Engineer: The target is a HigA2-like helix-turn-helix domain-containing protein from Aquitalea.

Target sequence: MHHSPDPCIPSLSEDIKKSLIAELKQFVSTENEAINLGITAQQRLAILQQQTSYFTIDKLVDMVLRAGKRIHCTFEPSSR

Starting minibinder: MKIRITLEDVDPEFRAALERFEAAGIPASAYQGMRLIREMVEEGADEEEIRELKRRLAARLPDLPPEARELFREISAEDEVFFEFEA

A model of the two together, with the target as the first chain:
């Protein structure tokens, strides 16, 4: 069994969710854009407010795919 | 190190794969998730975190028909991403 490390260390899954939500903001800037993607008004507000706990990774991925995008990742040095 | 997520327009080959898998009952998000895991492995992500992401993805697929789960496992294995599903 893998034990979680120090709870102060962010998990990779939470980093993925934060990044996907940040990218999704541009696709739900208007209510009409959100409606076209099947995103509810509550989901749109949660995205704009960066509520990561509101979503699962699979829901966020599905929204990105509905916007016609695919997801890639790389690792980069922290600059902040 | 931090993960950087980037988005690009779905190309016709990727779209065709999504449509084929959805017709077989595999959610498009599962396929994208598998491809993302492959990229994380190529980028040298921690093996323990990779295993946790694979576990979370597999846990989201219990409703798949058995033939769809086998197809997903086979395609993932071709990209060297191995899943175990409970029978």
């Amino acid at each position: 069994m893998h034990h979680s490390p120090d709870p102060c260390i962010p998990s990779l899954s939470e980093d993925i969710k934060k990044s996907l939500i940040a990218e999704l903001k541009q696709f739900v800037s208007t209510e009409n854009e959100a409606i076209n993607l099947g995103i509810t008004a509550q989901q749109r507000l949660a995205i704009l407010q960066q509520q990561t706990s509101y979503f699962t990774i699979d829901k966020l991925v599905d929204m990105v795919l509905r916007a016609g995008k695919r997801i890639h990742c790389t690792f980069e040095p922290s600059s902040r | 190190m931090k993960i950087r997520i980037t988005l690009e327009d779905v190309d016709p080959e990727f779209r065709a794969a999504l449509e084929r898998f959805e017709a077989a009952g595999i959610p498009a998000s599962a396929y994208q998730g598998m491809r993302l895991i492959r990229e994380m492995v190529e980028e040298g992500a921690d093996e323990e975190e990779i295993r946790e992401l694979k576990r979370r993805l597999a846990a989201r697929l219990p409703d798949l028909p058995p033939e769809a789960r086998e197809l997903f496992r086979e395609i993932s294995a071709e990209d060297e991403v191995f899943f175990e599903f409970e029978a």

All structures and binding outcomes here are computed predictions, not measurements.

For the first step, how does the binder mutation I3V affect binding?

Analyst: Predicted binding suffers, so the starting design remains the template, the best so far on which each step builds. I3, on the binder's first strand, nestles against target L12, D15, I16, C73 and F75. Valine keeps only L12 and F75, and is probably too short to fill this largely hydrophobic site.

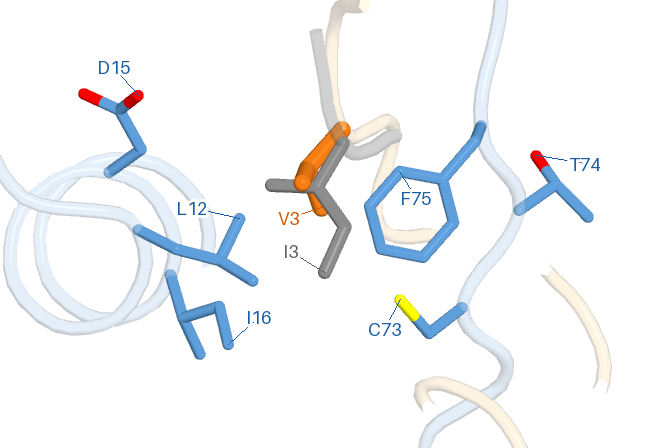
I3V, with the old side chain gray, the new one orange, and target L12, D15, I16, C73, T74 and F75 blue. Throughout, dashed lines are the polar contacts of just the one model drawn; the text counts only contacts that most of the models share.

Engineer: How would E39Q with D46S change engagement with the target?

Analyst: The pair greatly weakens predicted engagement. Binder E39, in helix 2, hydrogen-bonds to target H72 and the backbone of C73. Glutamine trades the H72 bond for one to the target's I71 backbone, and binder E8 also loses its bond to H72. Loop position 46 makes no lasting contact either way. The lost histidine bonds may matter, but neither mutation is isolated.

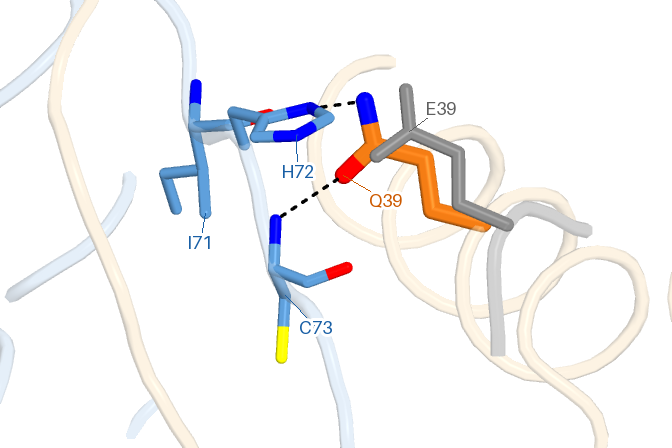
E39Q beside target I71, H72 and C73.

Engineer: Would D9E be preferred over the template?

Analyst: No, the two are expected to bind about equally, and D9 stays. Either acid at this strand position forms a salt bridge with target K69. The longer glutamate also leans on that lysine, apparently to no net benefit.

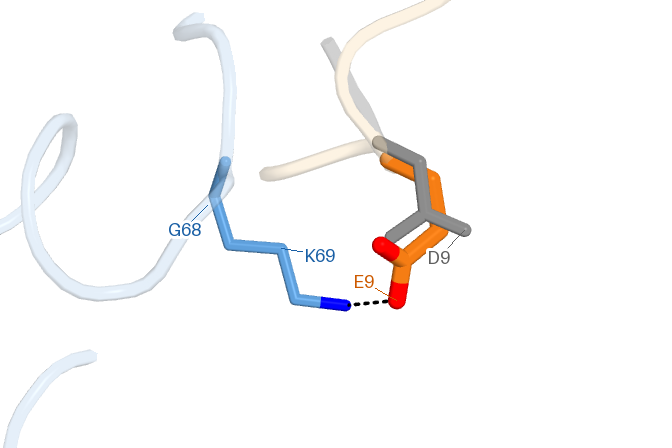
D9E beside target G68 and K69.

Engineer: Do M40L and E43S together strengthen or weaken the complex?

Analyst: They strengthen the modelled complex, and both enter the template. In binder helix 2, M40 touches target I16 and C73, whereas leucine lies along C73, T74 and F75. Serine at 43 keeps the glutamate's contacts with target T74 and F75 and adds a hydrogen bond to the F75 backbone. A closer fit to this target strand may explain the gain, though neither mutation can be credited alone.

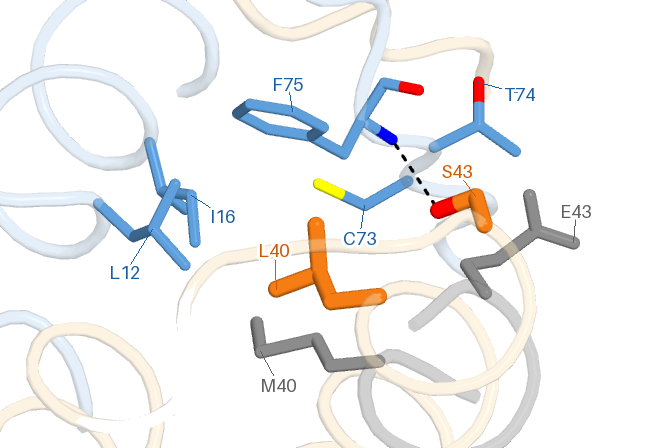
M40L and E43S with target L12, I16, C73, T74 and F75.

Engineer: Should L36I count as a gain-of-binding mutation?

Analyst: Yes, it gains predicted binding and is carried forward. Both side chains reach from helix 2 to target I71 and C73, so the contacts do not explain the difference. Isoleucine branches closer to the backbone, which might suit that hydrophobic surface.

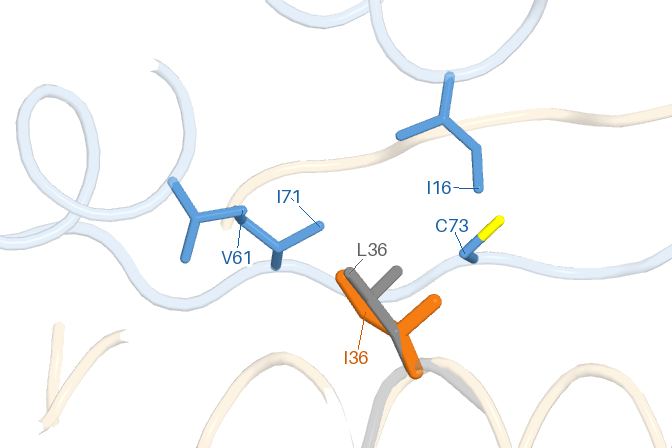
L36I with target I16, V61, I71 and C73.

Engineer: Is the G44M version a better binder than the template?

Analyst: No, it is predicted to be far poorer. Binder G44, in the loop after helix 2, only grazes target F75, and methionine finds no stable partner. Glycine allows backbone angles that strain other residues, so the loop may need it to turn.

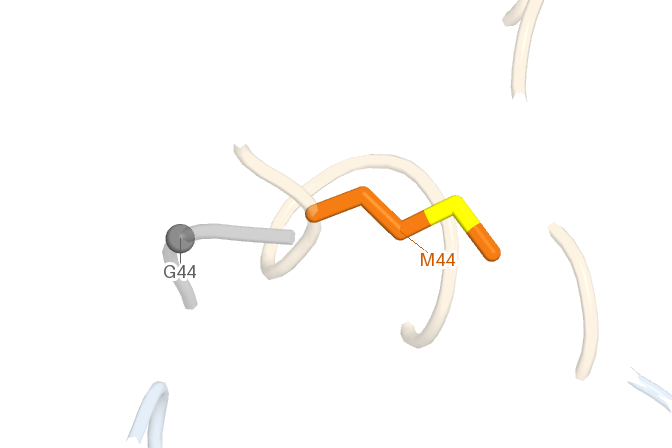
G44M, with the old binder overlaid on the new pose and no target residue near enough to draw.

Engineer: What effect does M1N have on binding?

Analyst: Predicted binding improves, and N1 joins the template. At the binder's N-terminus, methionine rests against target D15 and K18, while asparagine only brushes D15, S19, E76, P77 and S78. These contacts offer no clear explanation, although a polar residue may suit a loosely held chain end.

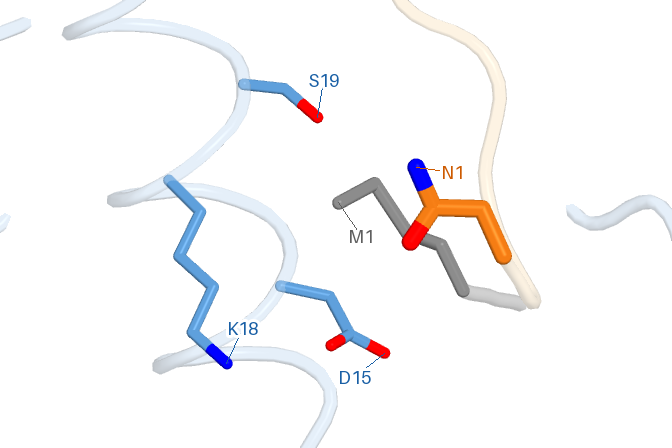
M1N near target D15, K18 and S19.

Engineer: How would E39Q combined with L57F change engagement?

Analyst: They weaken computed engagement. Glutamine at 39 again lacks the hydrogen bond to target H72, while keeping the one to the C73 backbone. In binder helix 3, L57 touches target I57, and phenylalanine extends to D58 and V61 as well. The recurring loss at H72 casts suspicion on E39Q, but the bulkier ring could also contribute.

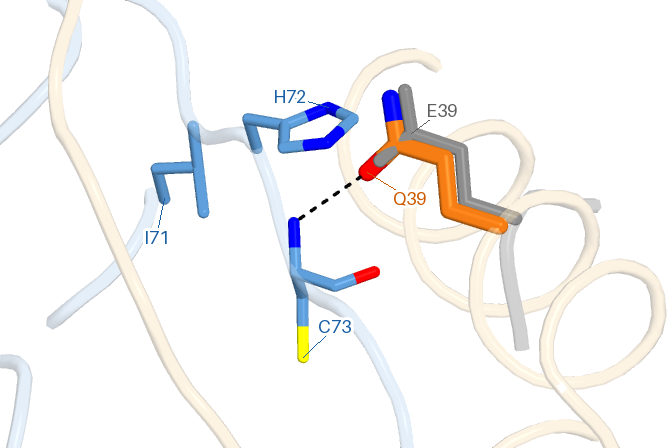
E39Q with target I71, H72 and C73.

Engineer: Would a variant with I3L and R60K be preferred?

Analyst: No, the template is expected to bind better. Leucine at 3 keeps target D15 and I16 but loses C73. Lysine at 60, in helix 3, preserves the salt bridge to target D58 and avoids the arginine's close approach to the positive target K59. That exchange looks harmless, making I3L the likelier cause, though this step cannot separate them.

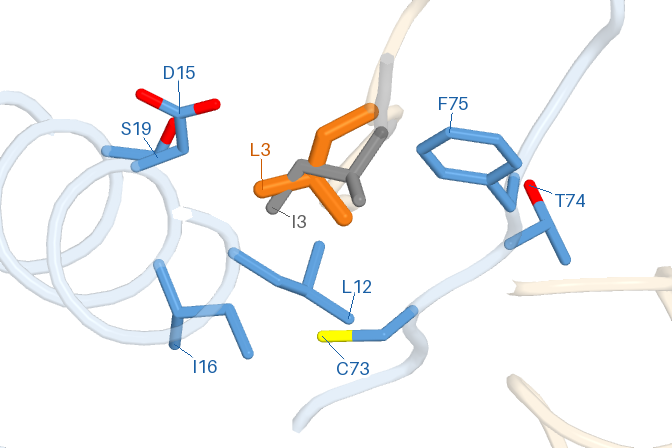
I3L among target L12, D15, I16, S19, C73, T74 and F75.

Engineer: Does T6R strengthen or weaken the complex?

Analyst: It weakens the predicted complex severely, leaving no reliable placement for the binder. T6 on the binder strand pairs with target H72 through a backbone hydrogen bond. A long, positive side chain near target R70 and H72 might disrupt the pairing through crowding or repulsion.

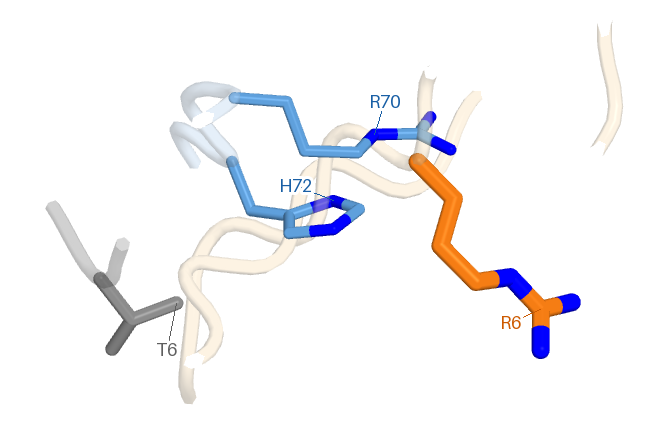
T6R overlaid on the earlier design's pose, beside target R70 and H72.

Engineer: Is A45P a gain-of-binding mutation?

Analyst: No, it loses predicted binding. Alanine and proline both touch target F75 from the loop after helix 2, but with proline, binder S43 no longer rests against F75 and binder I5 loses target I16. The rigid ring may distort the loop and shift its neighbours.

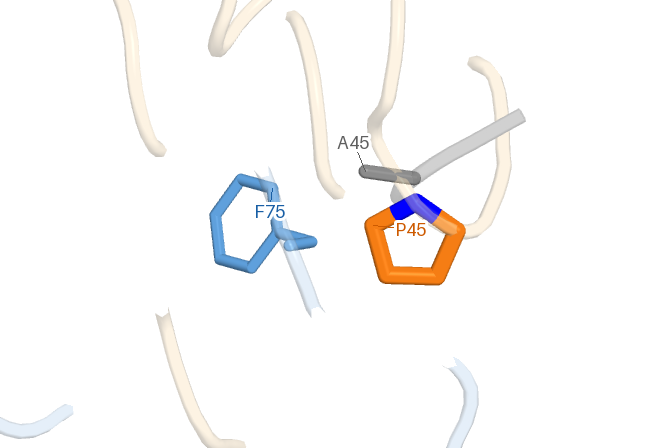
A45P beside target F75, with the old binder overlaid on the new pose.

Engineer: Does L7K make a better binder than the template?

Analyst: No, it is predicted to be much poorer, and its position on the target becomes uncertain. Binder L7 points from the strand into a pocket lined by target E23, F27, V64, K69 and I71. Lysine would probably bury a charge among the nonpolar side chains there.

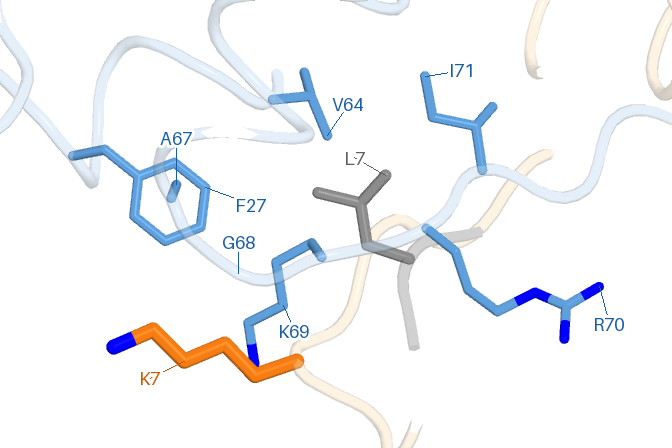
L7K overlaid on the earlier design's pose, with target residues including F27, V64, K69 and I71.

Engineer: How does I3L by itself affect binding?

Analyst: Predicted binding suffers. Leucine again holds target D15 and I16 but misses C73, and binder L40 again loses target F75. I3L is therefore unfavourable without R60K. Since valine also falls short, the site seems to want both the length and the branching of isoleucine.

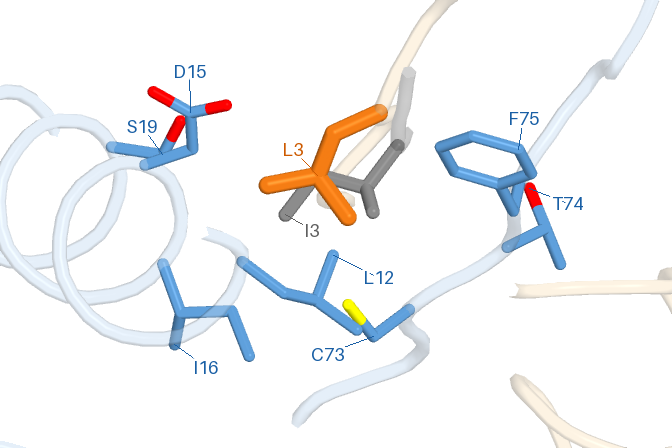
I3L with target L12, D15, I16, S19, C73, T74 and F75.

Engineer: How would L40W change engagement?

Analyst: It sharply weakens modelled engagement. Tryptophan keeps target C73 and F75 and exchanges T74 for L12. Meanwhile, binder Q32, E49 and L53 lose touch with target L65, L12 and S13, respectively. The large ring may wedge the binder's helices away from the target.

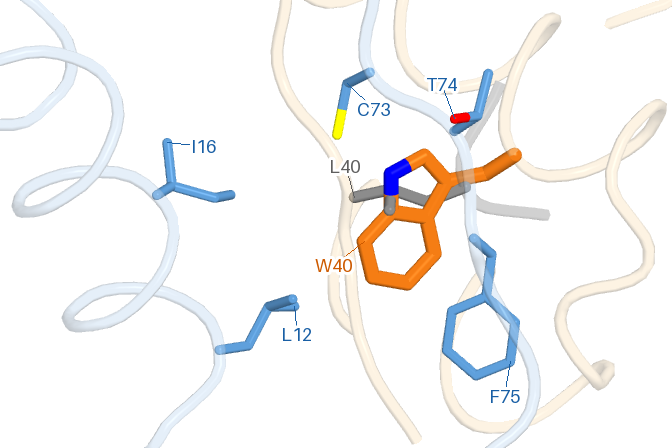
L40W among target L12, I16, C73, T74 and F75.

Engineer: Would N1L with L53T be preferred over the template?

Analyst: No, the template is predicted to bind far better. Leucine at 1 replaces the asparagine's glancing contacts with a firmer one to target F75. In helix 3, binder L53 sits against target S13 and I16, while the smaller, polar threonine only skims L12 and I16. Either the looser helix contact or the hydrophobic terminus could be responsible.

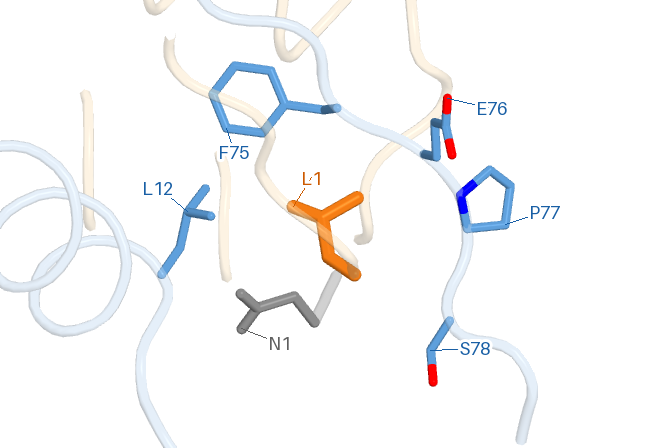
N1L near target L12, F75, E76, P77 and S78, with the old binder overlaid on the new pose.

Engineer: Does L18H strengthen or weaken the complex?

Analyst: It weakens the computed complex. Binder L18, in helix 1, lightly touches target L65, and histidine has no consistent contact. Binder Q32 also loses L65, so the leucine may matter indirectly, by supporting the neighbouring helix.

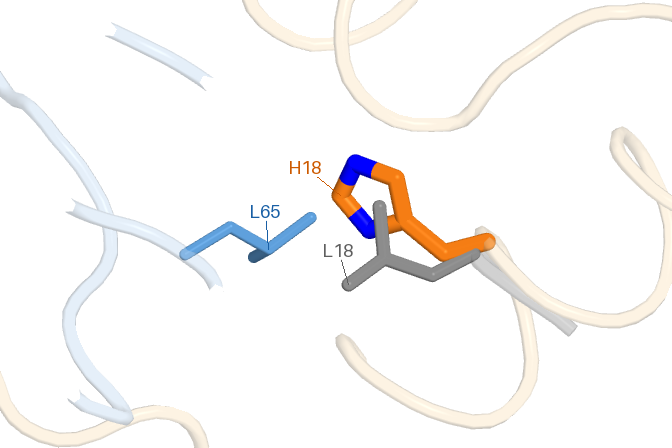
L18H near target L65.

Engineer: Should T6A with R35K be considered a gain-of-binding variant?

Analyst: No, predicted binding is about the same, and the template stands. Alanine at 6 retains the backbone bond to target H72. Lysine at 35, in helix 2, removes a close approach of like charges at target R70 but finds no partner. Unless the two effects cancel, threonine is dispensable, suggesting that the trouble with T6R lies in the arginine.

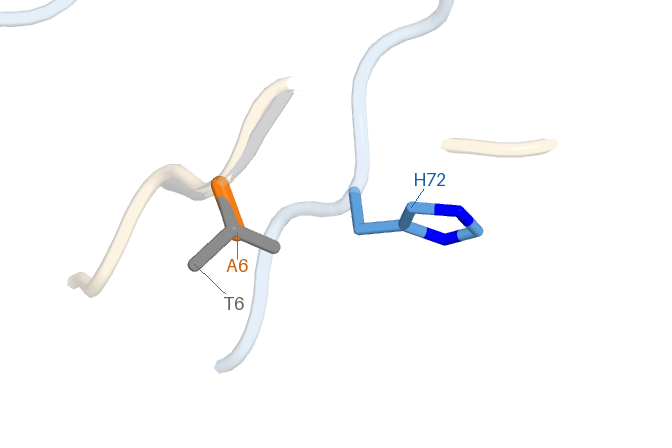
T6A beside target H72.

Engineer: Is the L40A version a better binder?

Analyst: No, it is expected to be far poorer. Alanine keeps target F75 but cannot reach C73 or T74, and binder I3 also loses C73. It probably leaves a cavity where tryptophan overfills the space.

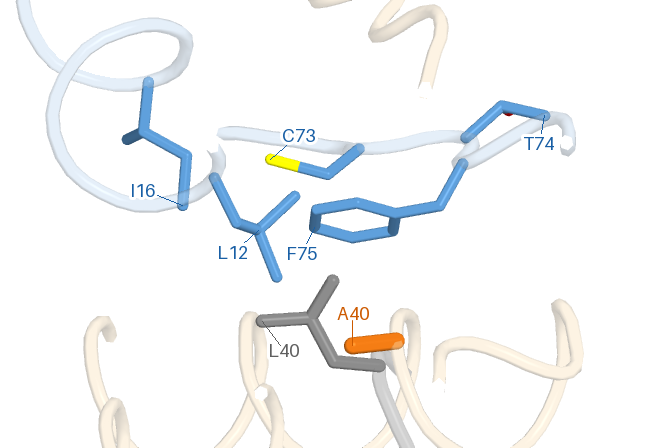
L40A among target L12, I16, C73, T74 and F75.

Engineer: Which design is best overall?

Analyst: The template carrying M1N, L36I, M40L and E43S. It is predicted to bind far better than the starting design, and its interface is modelled with confidence.

Final sequence: NKIRITLEDVDPEFRAALERFEAAGIPASAYQGMRIIRELVESGADEEEIRELKRRLAARLPDLPPEARELFREISAEDEVFFEFEA

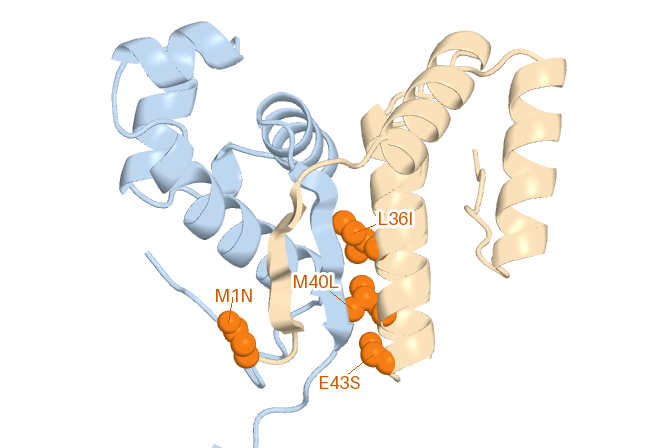
The whole final complex, with the target pale blue, the binder pale orange and the side chains that differ from the start as orange spheres.

Engineer: What does this target want from a binder?

Analyst: The predictions favour a binder strand that pairs with the target's backbone from G68 to E76, through binder K2, R4, T6, E8 and V10. Along it, hydrophobic side chains fill the space between the target's strand and helices, with isoleucine at 3 and 5 and leucine at 7. Acids at binder 9 and 11 meet target K69 and R70, and either acid serves at 9.

In helix 2, the predictions favour isoleucine at 36 and a medium-sized hydrophobic residue at 40, best seen as leucine alongside serine at 43. Binder Q32, E39 and S43 hydrogen-bond to the target strand's backbone, and E39 also bonds to target H72. From helix 3, L53 and L57 cover target I16 and I57, while R56 and R60 pair with target E14 and D58, though no step tests these four alone. Asparagine is preferred to methionine at the binder's N-terminus.

The changes to avoid in the binder, on these predictions, are arginine at 6, lysine at 7, valine or leucine at 3, histidine at 18, a very large or very small residue at 40, and methionine at 44 or proline at 45 in the loop. E39Q and L53T are also suspect, but appear only together with other mutations.